Biochemist: The target is a histidine kinase from Gammaproteobacteria, possibly just one domain of it: MSEHQHIDHDALAELRDVMEDEFVILVNTFLQDADDRLEQLRAGAASEDAEEVRKMAHSFKGSCINIGAPELAERCRTAEQRGRYGDLSDIHDCISAIEAELGAVRQELAHFRDG

The starting binder is a nanobody, numbered sequentially along its chain: QVQLQESGGGLVQPGGSLRLSCAASGSISSFNSAGWYRQVPGKERELVATISSSGSTRFADSARGRFTISRGNAKNTVYLQMNNLKPEDTAVYYCWSLRIPDGIRLTWGQGTQVTVSS

Structure prediction before any mutation:
């Protein structure tokens, strides 16, 4: 999988250009929020709370779209769908897929933030 | 639209404590994520502390162990408790609020002066 699949470099470059030194706040906040959303998804899954899973996945998906992380957004969309339809049978697999992609996104965003 | 107002700054002796407040106005029911930066005039801003919408906190190395960040019950206010203050903590402290899921919106307060001197 290429690095361009994890983050949208052109979109992030434009966003960095617009925000200037505030871009660091955006990246750090996104990553902290992402860790929180991942834990909230796990909690919702553990309590079999499909509506909580839907809400947290929906919000996380929105953040991923806005930061330019399309694959992470798609994995969030899958978890949102499970919550929407109340079928959490594979939700831990969905959450694991989100965690894995977040790891890749974190590394690429850190390079973009620091570069 | 949302506005942020800091308060609680002032003059304090080394070893003392201050509590900064950041109050949000407008129709937003709570901060999404919030934090504090500080700036000595002519220098770049330095991150001090952050709190996420779910309550997760992070601190700069210079602040860890001495500062805490929290939200008020109504979630329209964020506090920075600063203990064991040092002359190096002298700066203008700015609060900020950032919302990402519905569109990126970063808001800054006007700043409050903290002066730590003998």
């Amino acid at each position: 999988m290429s690095e361009h699949q994890h983050i949208d470099h052109d979109a992030l470059a434009e966003l960095r250009d617009v925000m200037e030194d505030e871009f660091v706040i955006l990246v750090n906040t996104f990553l902290q929020d992402a860790d929180d959303r991942l834990e909230q998804l796990r909690a919702g899954a553990a309590s079999e709370d499909a509506e909580e899973v839907r809400k947290m996945a929906h919000s996380f998906k929105g953040s991923c779209i806005n930061i330019g992380a399309p694959e992470l957004a798609e994995r969030c969309r899958t978890a949102e769908q499970r919550g929407r339809y109340g079928d959490l049978s594979d939700i831990h697999d969905c959450i694991s897929a989100i965690e894995a992609e977040l790891g890749a996104v974190r590394q690429e965003l850190a390079h973009f933030r620091d570069g | 639209q949302v506005q942020l107002q800091e308060s609680g700054g002032g003059l304090v002796q080394p070893g003392g404590s201050l509590r900064l407040s950041c109050a949000a106005s407008g129709s937003i029911s709570s901060f999404n994520s919030a934090g504090w930066y500080r700036q000595v005039p002519g220098k770049e801003r330095e991150l001090v502390a952050t709190i996420s919408s779910s309550g997760s906190t992070r601190f700069a190395d210079s602040a860890r162990g001495r500062f805490t960040i929290s939200r008020g019950n109504a979630k329209n206010t964020v506090y920075l408790q600063m203990n064991n203050l040092k002359p190096e903590d002298t700066a203008v402290y700015y609060c900020w609020s950032l919302r990402i899921p519905d569109g990126i919106r970063l808001t800054w307060g006007q700043g409050t002066q903290v002066t730590v001197s003998s």

Structural biologist: Every structure and binding effect discussed here is computed, and none is measured.

Biochemist: What happens when the binder's Leu98, in CDR3, goes to Phe?

Structural biologist: Predicted affinity falls sharply, and the candidate has no reliable binding pose. In the starting design, our baseline, Leu98 rests against the target's Ile25, Leu26 and Thr29. That largely hydrophobic stretch of helix suits leucine, and a rigid aromatic ring may be too bulky for it.

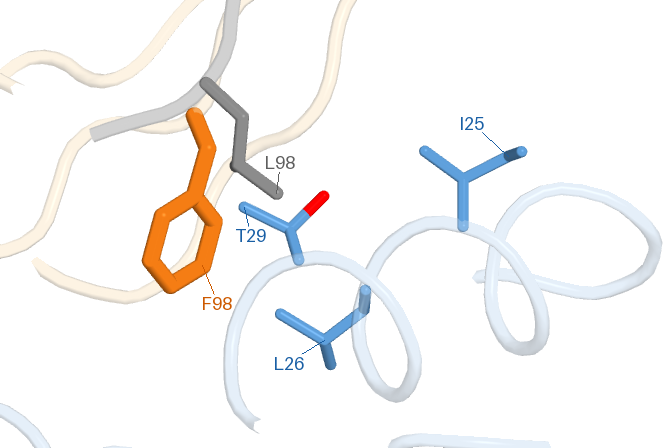
Leu98 to Phe beside the target's Ile25, Leu26 and Thr29, with the old side chain gray, the new one orange and target residues blue. The close-ups each come from a single predicted structure, whose polar contacts are dashed; the text counts only contacts that most of the models share.

Biochemist: How about Ser56 to Asp with Arg58 to Tyr, in CDR2?

Structural biologist: The pair is predicted to destabilize the complex greatly, leaving its arrangement uncertain. In the baseline, Ser56 hydrogen-bonds to the target's Asp36 and, through its backbone, Gln32. Arg58 lies against Gln32 and forms a salt bridge with Asp35. Adding a negative charge and removing a positive one beside these aspartates probably causes repulsion, though I can't apportion the loss.

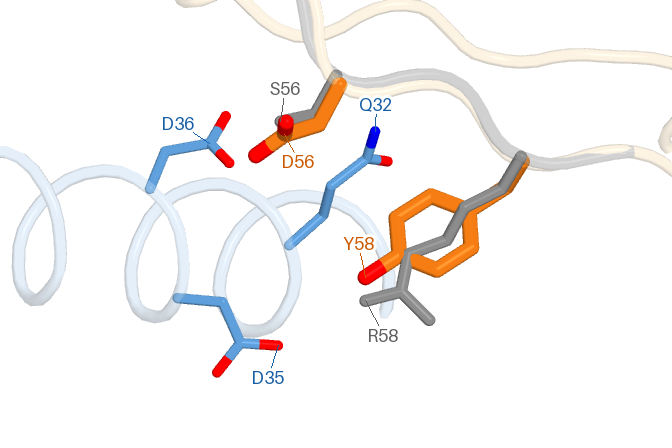
Ser56 to Asp and Arg58 to Tyr, overlaid on the baseline's pose, with the target's Gln32, Asp35 and Asp36.

Biochemist: What does Leu98 to Gly do?

Structural biologist: The predicted effect is strongly negative, with no dependable pose. Glycine has no side chain to cover the target's Ile25, Leu26 and Thr29, and it may loosen the loop. Taken with the phenylalanine result, this suggests the site needs filling by something of about leucine's size.

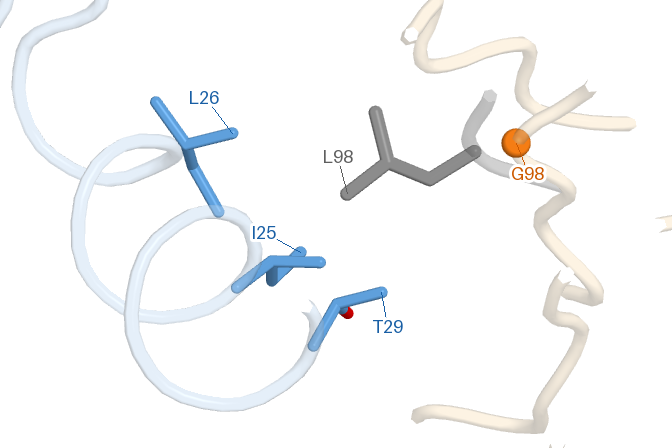
Leu98 to Gly, overlaid on the baseline's pose, with the target's Ile25, Leu26 and Thr29.

Biochemist: And Ile100 to Phe, further along CDR3?

Structural biologist: Predicted affinity drops steeply, and the binder can't be placed with confidence. Ile100 nestles among the target's Leu26, Thr29, Phe30 and Ser63, while its backbone hydrogen-bonds to Asn66. A larger ring could plausibly push the loop out, disturbing both the packing and that bond.

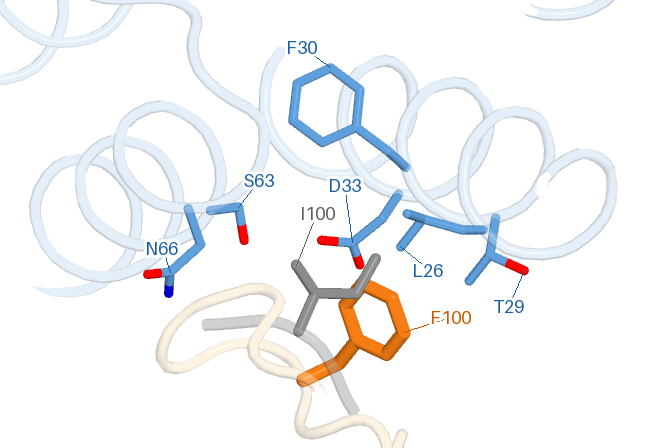
Ile100 to Phe among the target's Leu26, Thr29, Phe30, Ser63 and Asn66.

Biochemist: Suppose we combine Ser52 to Gly, Ile100 to Met, Gly103 to Arg and Leu106 to Lys.

Structural biologist: Together they are predicted to destabilize the complex severely, and no convincing pose emerges. In the baseline, Ser52 touches the target's Gln32 and hydrogen-bonds to Asp36, Gly103 grazes Asn66, and Leu106 leans on Glu22. Methionine may fit Ile100's niche poorly, or the new charges may unsettle CDR3, but no single edit can be blamed.

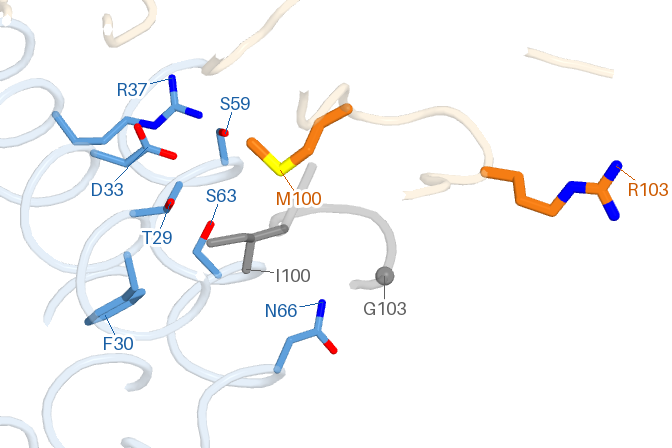
Ile100 to Met and Gly103 to Arg, overlaid on the baseline's pose, near the target's Thr29, Phe30, Ser63 and Asn66.

Biochemist: What about Thr50 to His in CDR2, with Pro101 to Tyr in CDR3?

Structural biologist: The predicted effect is large and negative, and the binding geometry is unresolved. Thr50 normally hydrogen-bonds to the target's Gln32, while Pro101 sits against Ser59 and makes a backbone bond to Asn66. Both replacements are bulkier, so either might crowd its site.

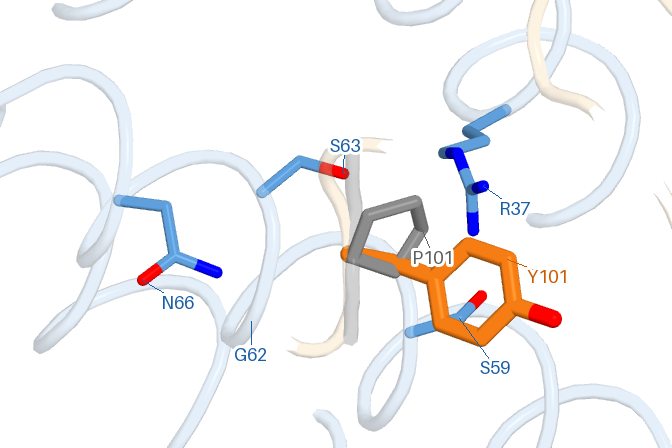
Pro101 to Tyr near the target's Ser59, Gly62, Ser63 and Asn66.

Biochemist: How does Ser54 to Gly, in CDR2, fare?

Structural biologist: Predicted affinity rises, and this candidate becomes the baseline. Ser54 lies against the target's Asp36 and hydrogen-bonds to it, whereas Gly54 only brushes Asp36, Arg37 and Gln40. Those contacts don't explain the gain. Perhaps glycine's backbone freedom lets the loop turn more comfortably.

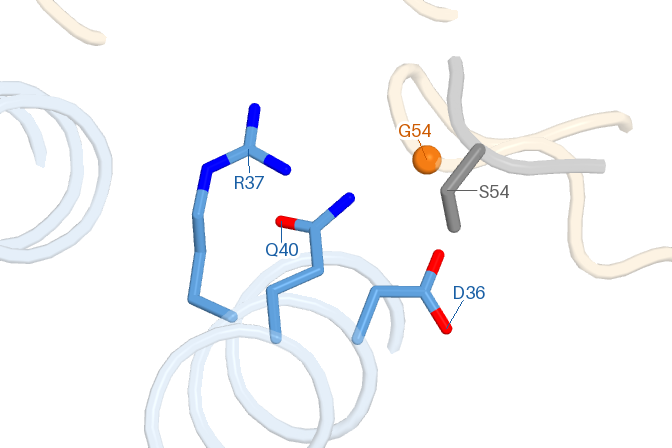
Ser54 to Gly beside the target's Asp36, Arg37 and Gln40.

Biochemist: With Gly54 in place, what does Pro101 to His do?

Structural biologist: Predicted affinity is essentially unchanged, so the baseline keeps proline. Both residues make the backbone hydrogen bond to the target's Asn66. Histidine also packs against Ser59, which proline doesn't in this baseline, but that brings no clear benefit.

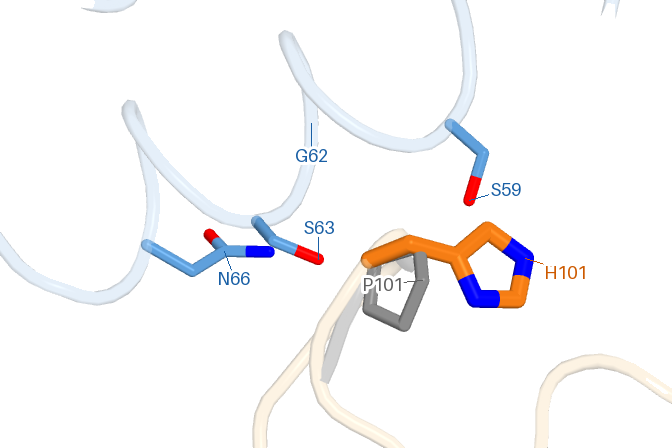
Pro101 to His near the target's Ser59, Gly62, Ser63 and Asn66.

Biochemist: And Phe31 to Asn in CDR1, together with Leu98 to Val?

Structural biologist: They are predicted to destabilize the complex. Phe31 lies across the target's Arg37 and Ser59, while Asn31 finds no lasting partner. The shorter Val98 keeps Thr29 but no longer reaches Ile25 or Leu26. Both edits give up packing, so either could account for the loss.

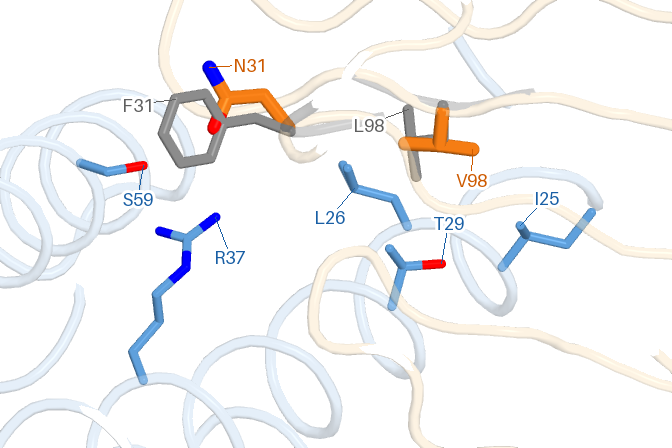
Leu98 to Val and Phe31 to Asn with the target's Ile25, Leu26, Thr29, Arg37 and Ser59.

Biochemist: What if Phe31 to Asn and Leu98 to Val come with Ser53 to Asp and Asp102 to Val?

Structural biologist: Predicted affinity falls far below the baseline's, with no trustworthy pose. Besides the packing at positions 31 and 98, this puts at risk Ser53's hydrogen bond to the target's Arg37 and its backbone bond to Asp33. Asp53 might pair with the arginine, but could also be repelled by Asp33. Asp102 only skims Asn66, so its role is unclear.

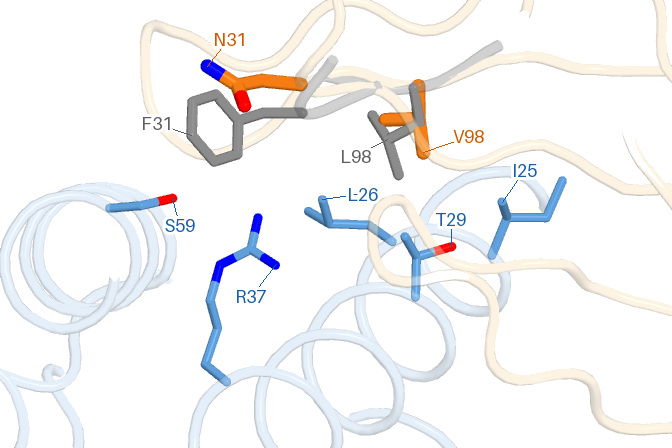
Leu98 to Val and Phe31 to Asn near the target's Ile25, Leu26, Thr29, Arg37 and Ser59.

Biochemist: Take Phe31 to Asn and Ser53 to Asp with Gly54 to Ser and Gly103 to Pro.

Structural biologist: That set has a strongly negative predicted effect, and the binder's position is uncertain. It removes the ring lying on the target's Arg37 and Ser59, again puts an acid near Asp33, and undoes the favorable Gly54 edit. Proline at 103 could also constrain CDR3 beside Asn66. Their shares can't be separated.

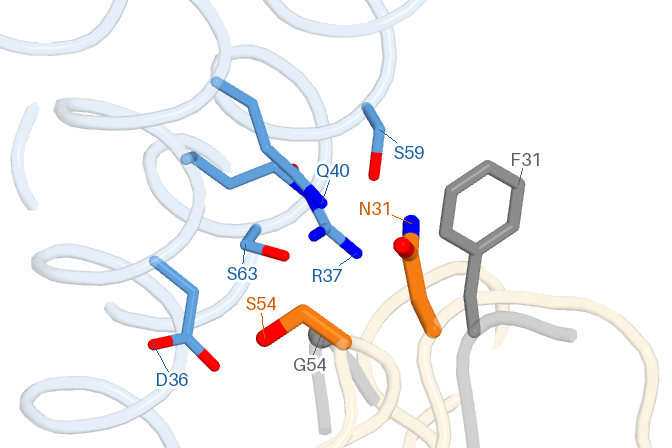
Gly54 to Ser and Phe31 to Asn, overlaid on the baseline's pose, with the target's Asp36, Arg37, Gln40 and Ser59.

Biochemist: How do Trp96 to Gln and Pro101 to His do together, both in CDR3?

Structural biologist: They are predicted to stabilize the complex greatly, and both enter the baseline. Trp96 presses on the target's Ile25, which Gln96 hardly reaches. His101 again meets Ser59 and keeps the backbone bond to Asn66, and the binder's Ile104 gains contact with Met19. The binder also loses Ser33's hydrogen bond to Asp33, Arg45's salt bridge to Asp21 and Trp108's packing against Glu22.

Since His101 alone makes little difference, the gain seems to need Gln96, either by itself or with histidine. Removing the bulky indole may let CDR3 settle differently, but the contacts don't establish that.

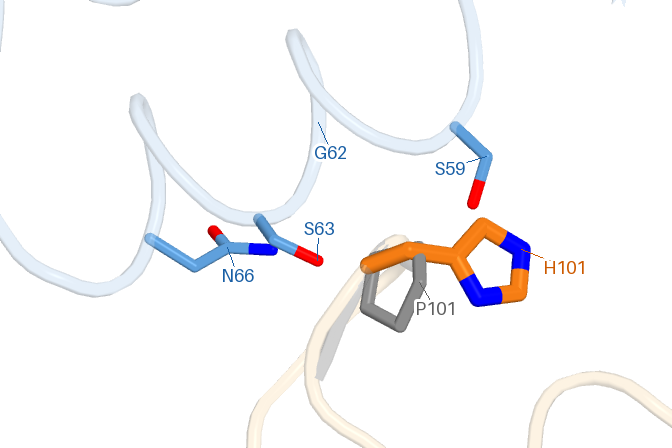
Pro101 to His beside the target's Ser59, Gly62, Ser63 and Asn66.

Biochemist: From there, what about Phe31 to Leu, Ser56 to Tyr, Leu98 to Phe and His101 to Leu?

Structural biologist: Predicted affinity falls a long way, and no pose is credible. Phe31 and His101 both touch the target's Ser59 in the baseline, and Ser56 hydrogen-bonds to Gln32 and Asp36, a spot where tyrosine may be too large. Phe98 is a suspect, given its earlier result beside Ile25, Leu26 and Thr29, but the other edits may contribute.

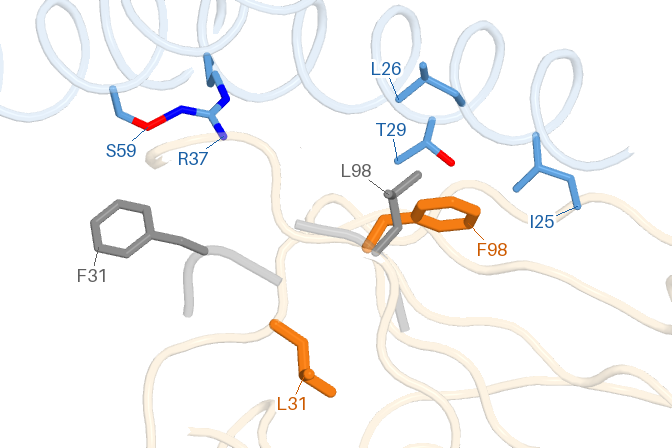
Leu98 to Phe and Phe31 to Leu with the target's Ile25, Leu26, Thr29, Arg37 and Ser59.

Biochemist: What comes of Gly55 to Thr, in CDR2?

Structural biologist: The predicted effect is about neutral, and the baseline stays. Gly55 makes only glancing contact with the target's Asp36. With threonine, the backbones of both Thr55 and Ser56 hydrogen-bond to it. Those bonds may simply replace ones to water, or be offset by strain in the turn.

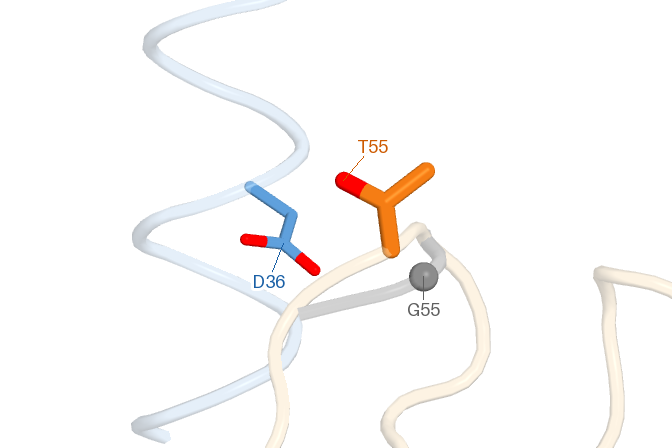
Gly55 to Thr beside the target's Asp36.

Biochemist: And Ser33 to Asp, Thr50 to Asn, Ser56 to Arg and Thr57 to Pro?

Structural biologist: The combination is predicted to destabilize the complex. Asn50 preserves the hydrogen bond to the target's Gln32, and Arg56 trades serine's bonds for packing and a salt bridge with Asp36. The binder's new Asp33 packs on Thr29 but sits close to the target's own Asp33, a likely repulsion. Pro57 loses threonine's faint touch on Gln32.

Elsewhere in the binder, His101 gains Ser63, while Ser52 loses its packing on Gln32 and Ser53 its backbone bond to Asp33. A new salt bridge doesn't guarantee a net predicted gain.

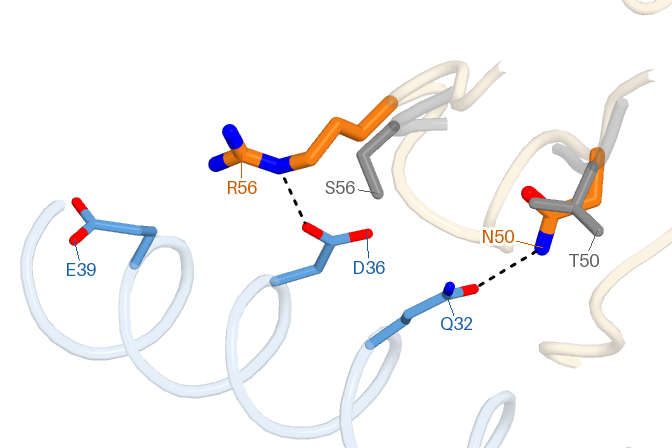
Ser56 to Arg and Thr50 to Asn near the target's Gln32, Asp36 and Glu39.

Biochemist: What about Ile51 to Val, Ser52 to Gly and Ser53 to Phe in CDR2, plus Asp102 to Ser?

Structural biologist: Predicted affinity rises, and all four edits join the baseline. Phe53 exchanges serine's hydrogen bonds to the target's Asp33 and Arg37 for packing against Arg37 and Met56, whose long side chains suit an aromatic ring. Gly52 gives up serine's packing on Gln32 and bond to Asp36. Position 51 still has no stable contact, and position 102 still just grazes Asn66.

In CDR1, Phe31 leaves Ser59, while Asn32 now packs against the target's Asp33 and hydrogen-bonds to it and Ser63. The new packing and bonds plausibly outweigh the losses, though no edit is isolated.

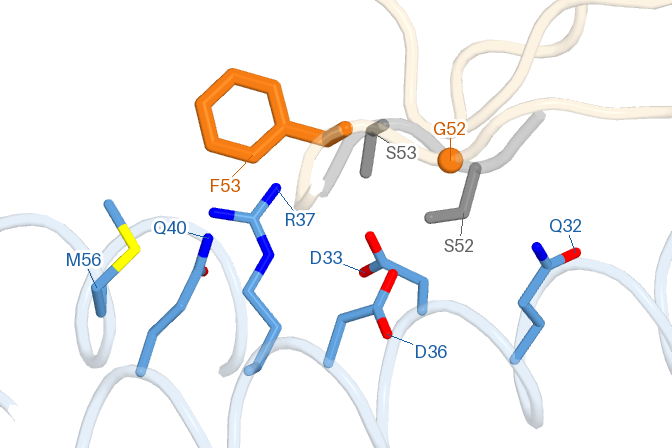
Ser53 to Phe and Ser52 to Gly with the target's Gln32, Asp33, Asp36, Arg37 and Met56.

Biochemist: What does Asn32 to Arg do, in CDR1?

Structural biologist: Its predicted effect is negative, so asparagine stays. Arginine might seem a natural partner for the target's Asp33, yet it holds no persistent contact, and Asn32's links to Asp33 and Ser63 vanish. The binder's Ser33 gains a hydrogen bond to Asp33, apparently too little to compensate. A short amide seems to fit this space better than a long, charged chain.

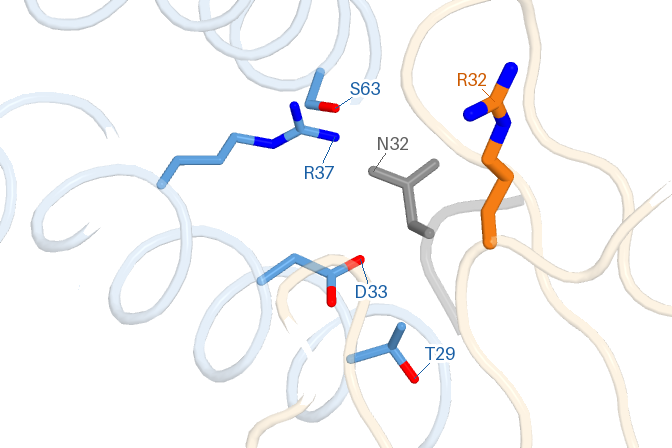
Asn32 to Arg near the target's Thr29, Asp33, Arg37 and Ser63.

Biochemist: Which design comes out best overall?

Structural biologist: The one carrying Ile51 to Val, Ser52 to Gly, Ser53 to Phe, Ser54 to Gly, Trp96 to Gln, Pro101 to His and Asp102 to Ser. Its predicted affinity is far above the starting design's, and its interface is modelled with confidence.

Its sequence is: QVQLQESGGGLVQPGGSLRLSCAASGSISSFNSAGWYRQVPGKERELVATVGFGGSTRFADSARGRFTISRGNAKNTVYLQMNNLKPEDTAVYYCQSLRIHSGIRLTWGQGTQVTVSS

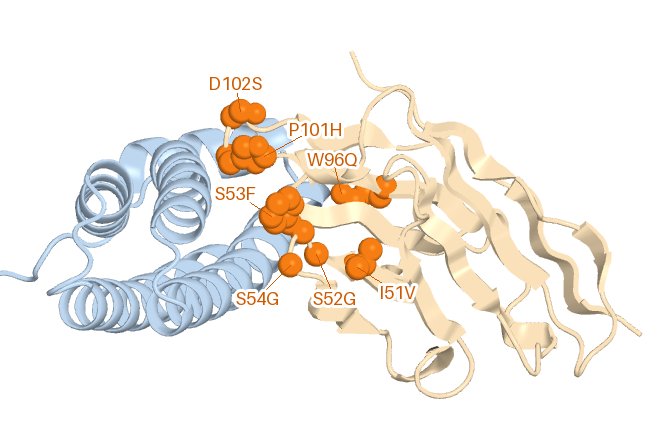
The whole final complex, with the target pale blue, the binder pale orange and side chains that differ from the start as orange spheres.

Biochemist: So what does this target want from a binder?

Structural biologist: The predictions favor aliphatic CDR3 side chains against its helices: Leu98 on the target's Ile25, Leu26 and Thr29, Ile100 reaching Phe30, and Ile104 covering Leu15 and Met19. The binder's Tyr37, Leu106 and Trp108 surround Ile25, while the backbones of Ile100 and His101 hydrogen-bond to Asn66.

On the polar side, they favor small hydrogen-bonding residues, with Asn32 linking the target's Asp33 and Ser63, Thr50 meeting Gln32, and Ser56 meeting Gln32 and Asp36. They also favor glycine at 54 and, within the combinations tried, glutamine at 96 and an aromatic ring at 53 against Arg37 and Met56.

They argue against enlarging or shrinking Leu98, putting phenylalanine at 100 or arginine at 32, and, less certainly, placing acidic residues near the target's Asp33, Asp35 and Asp36.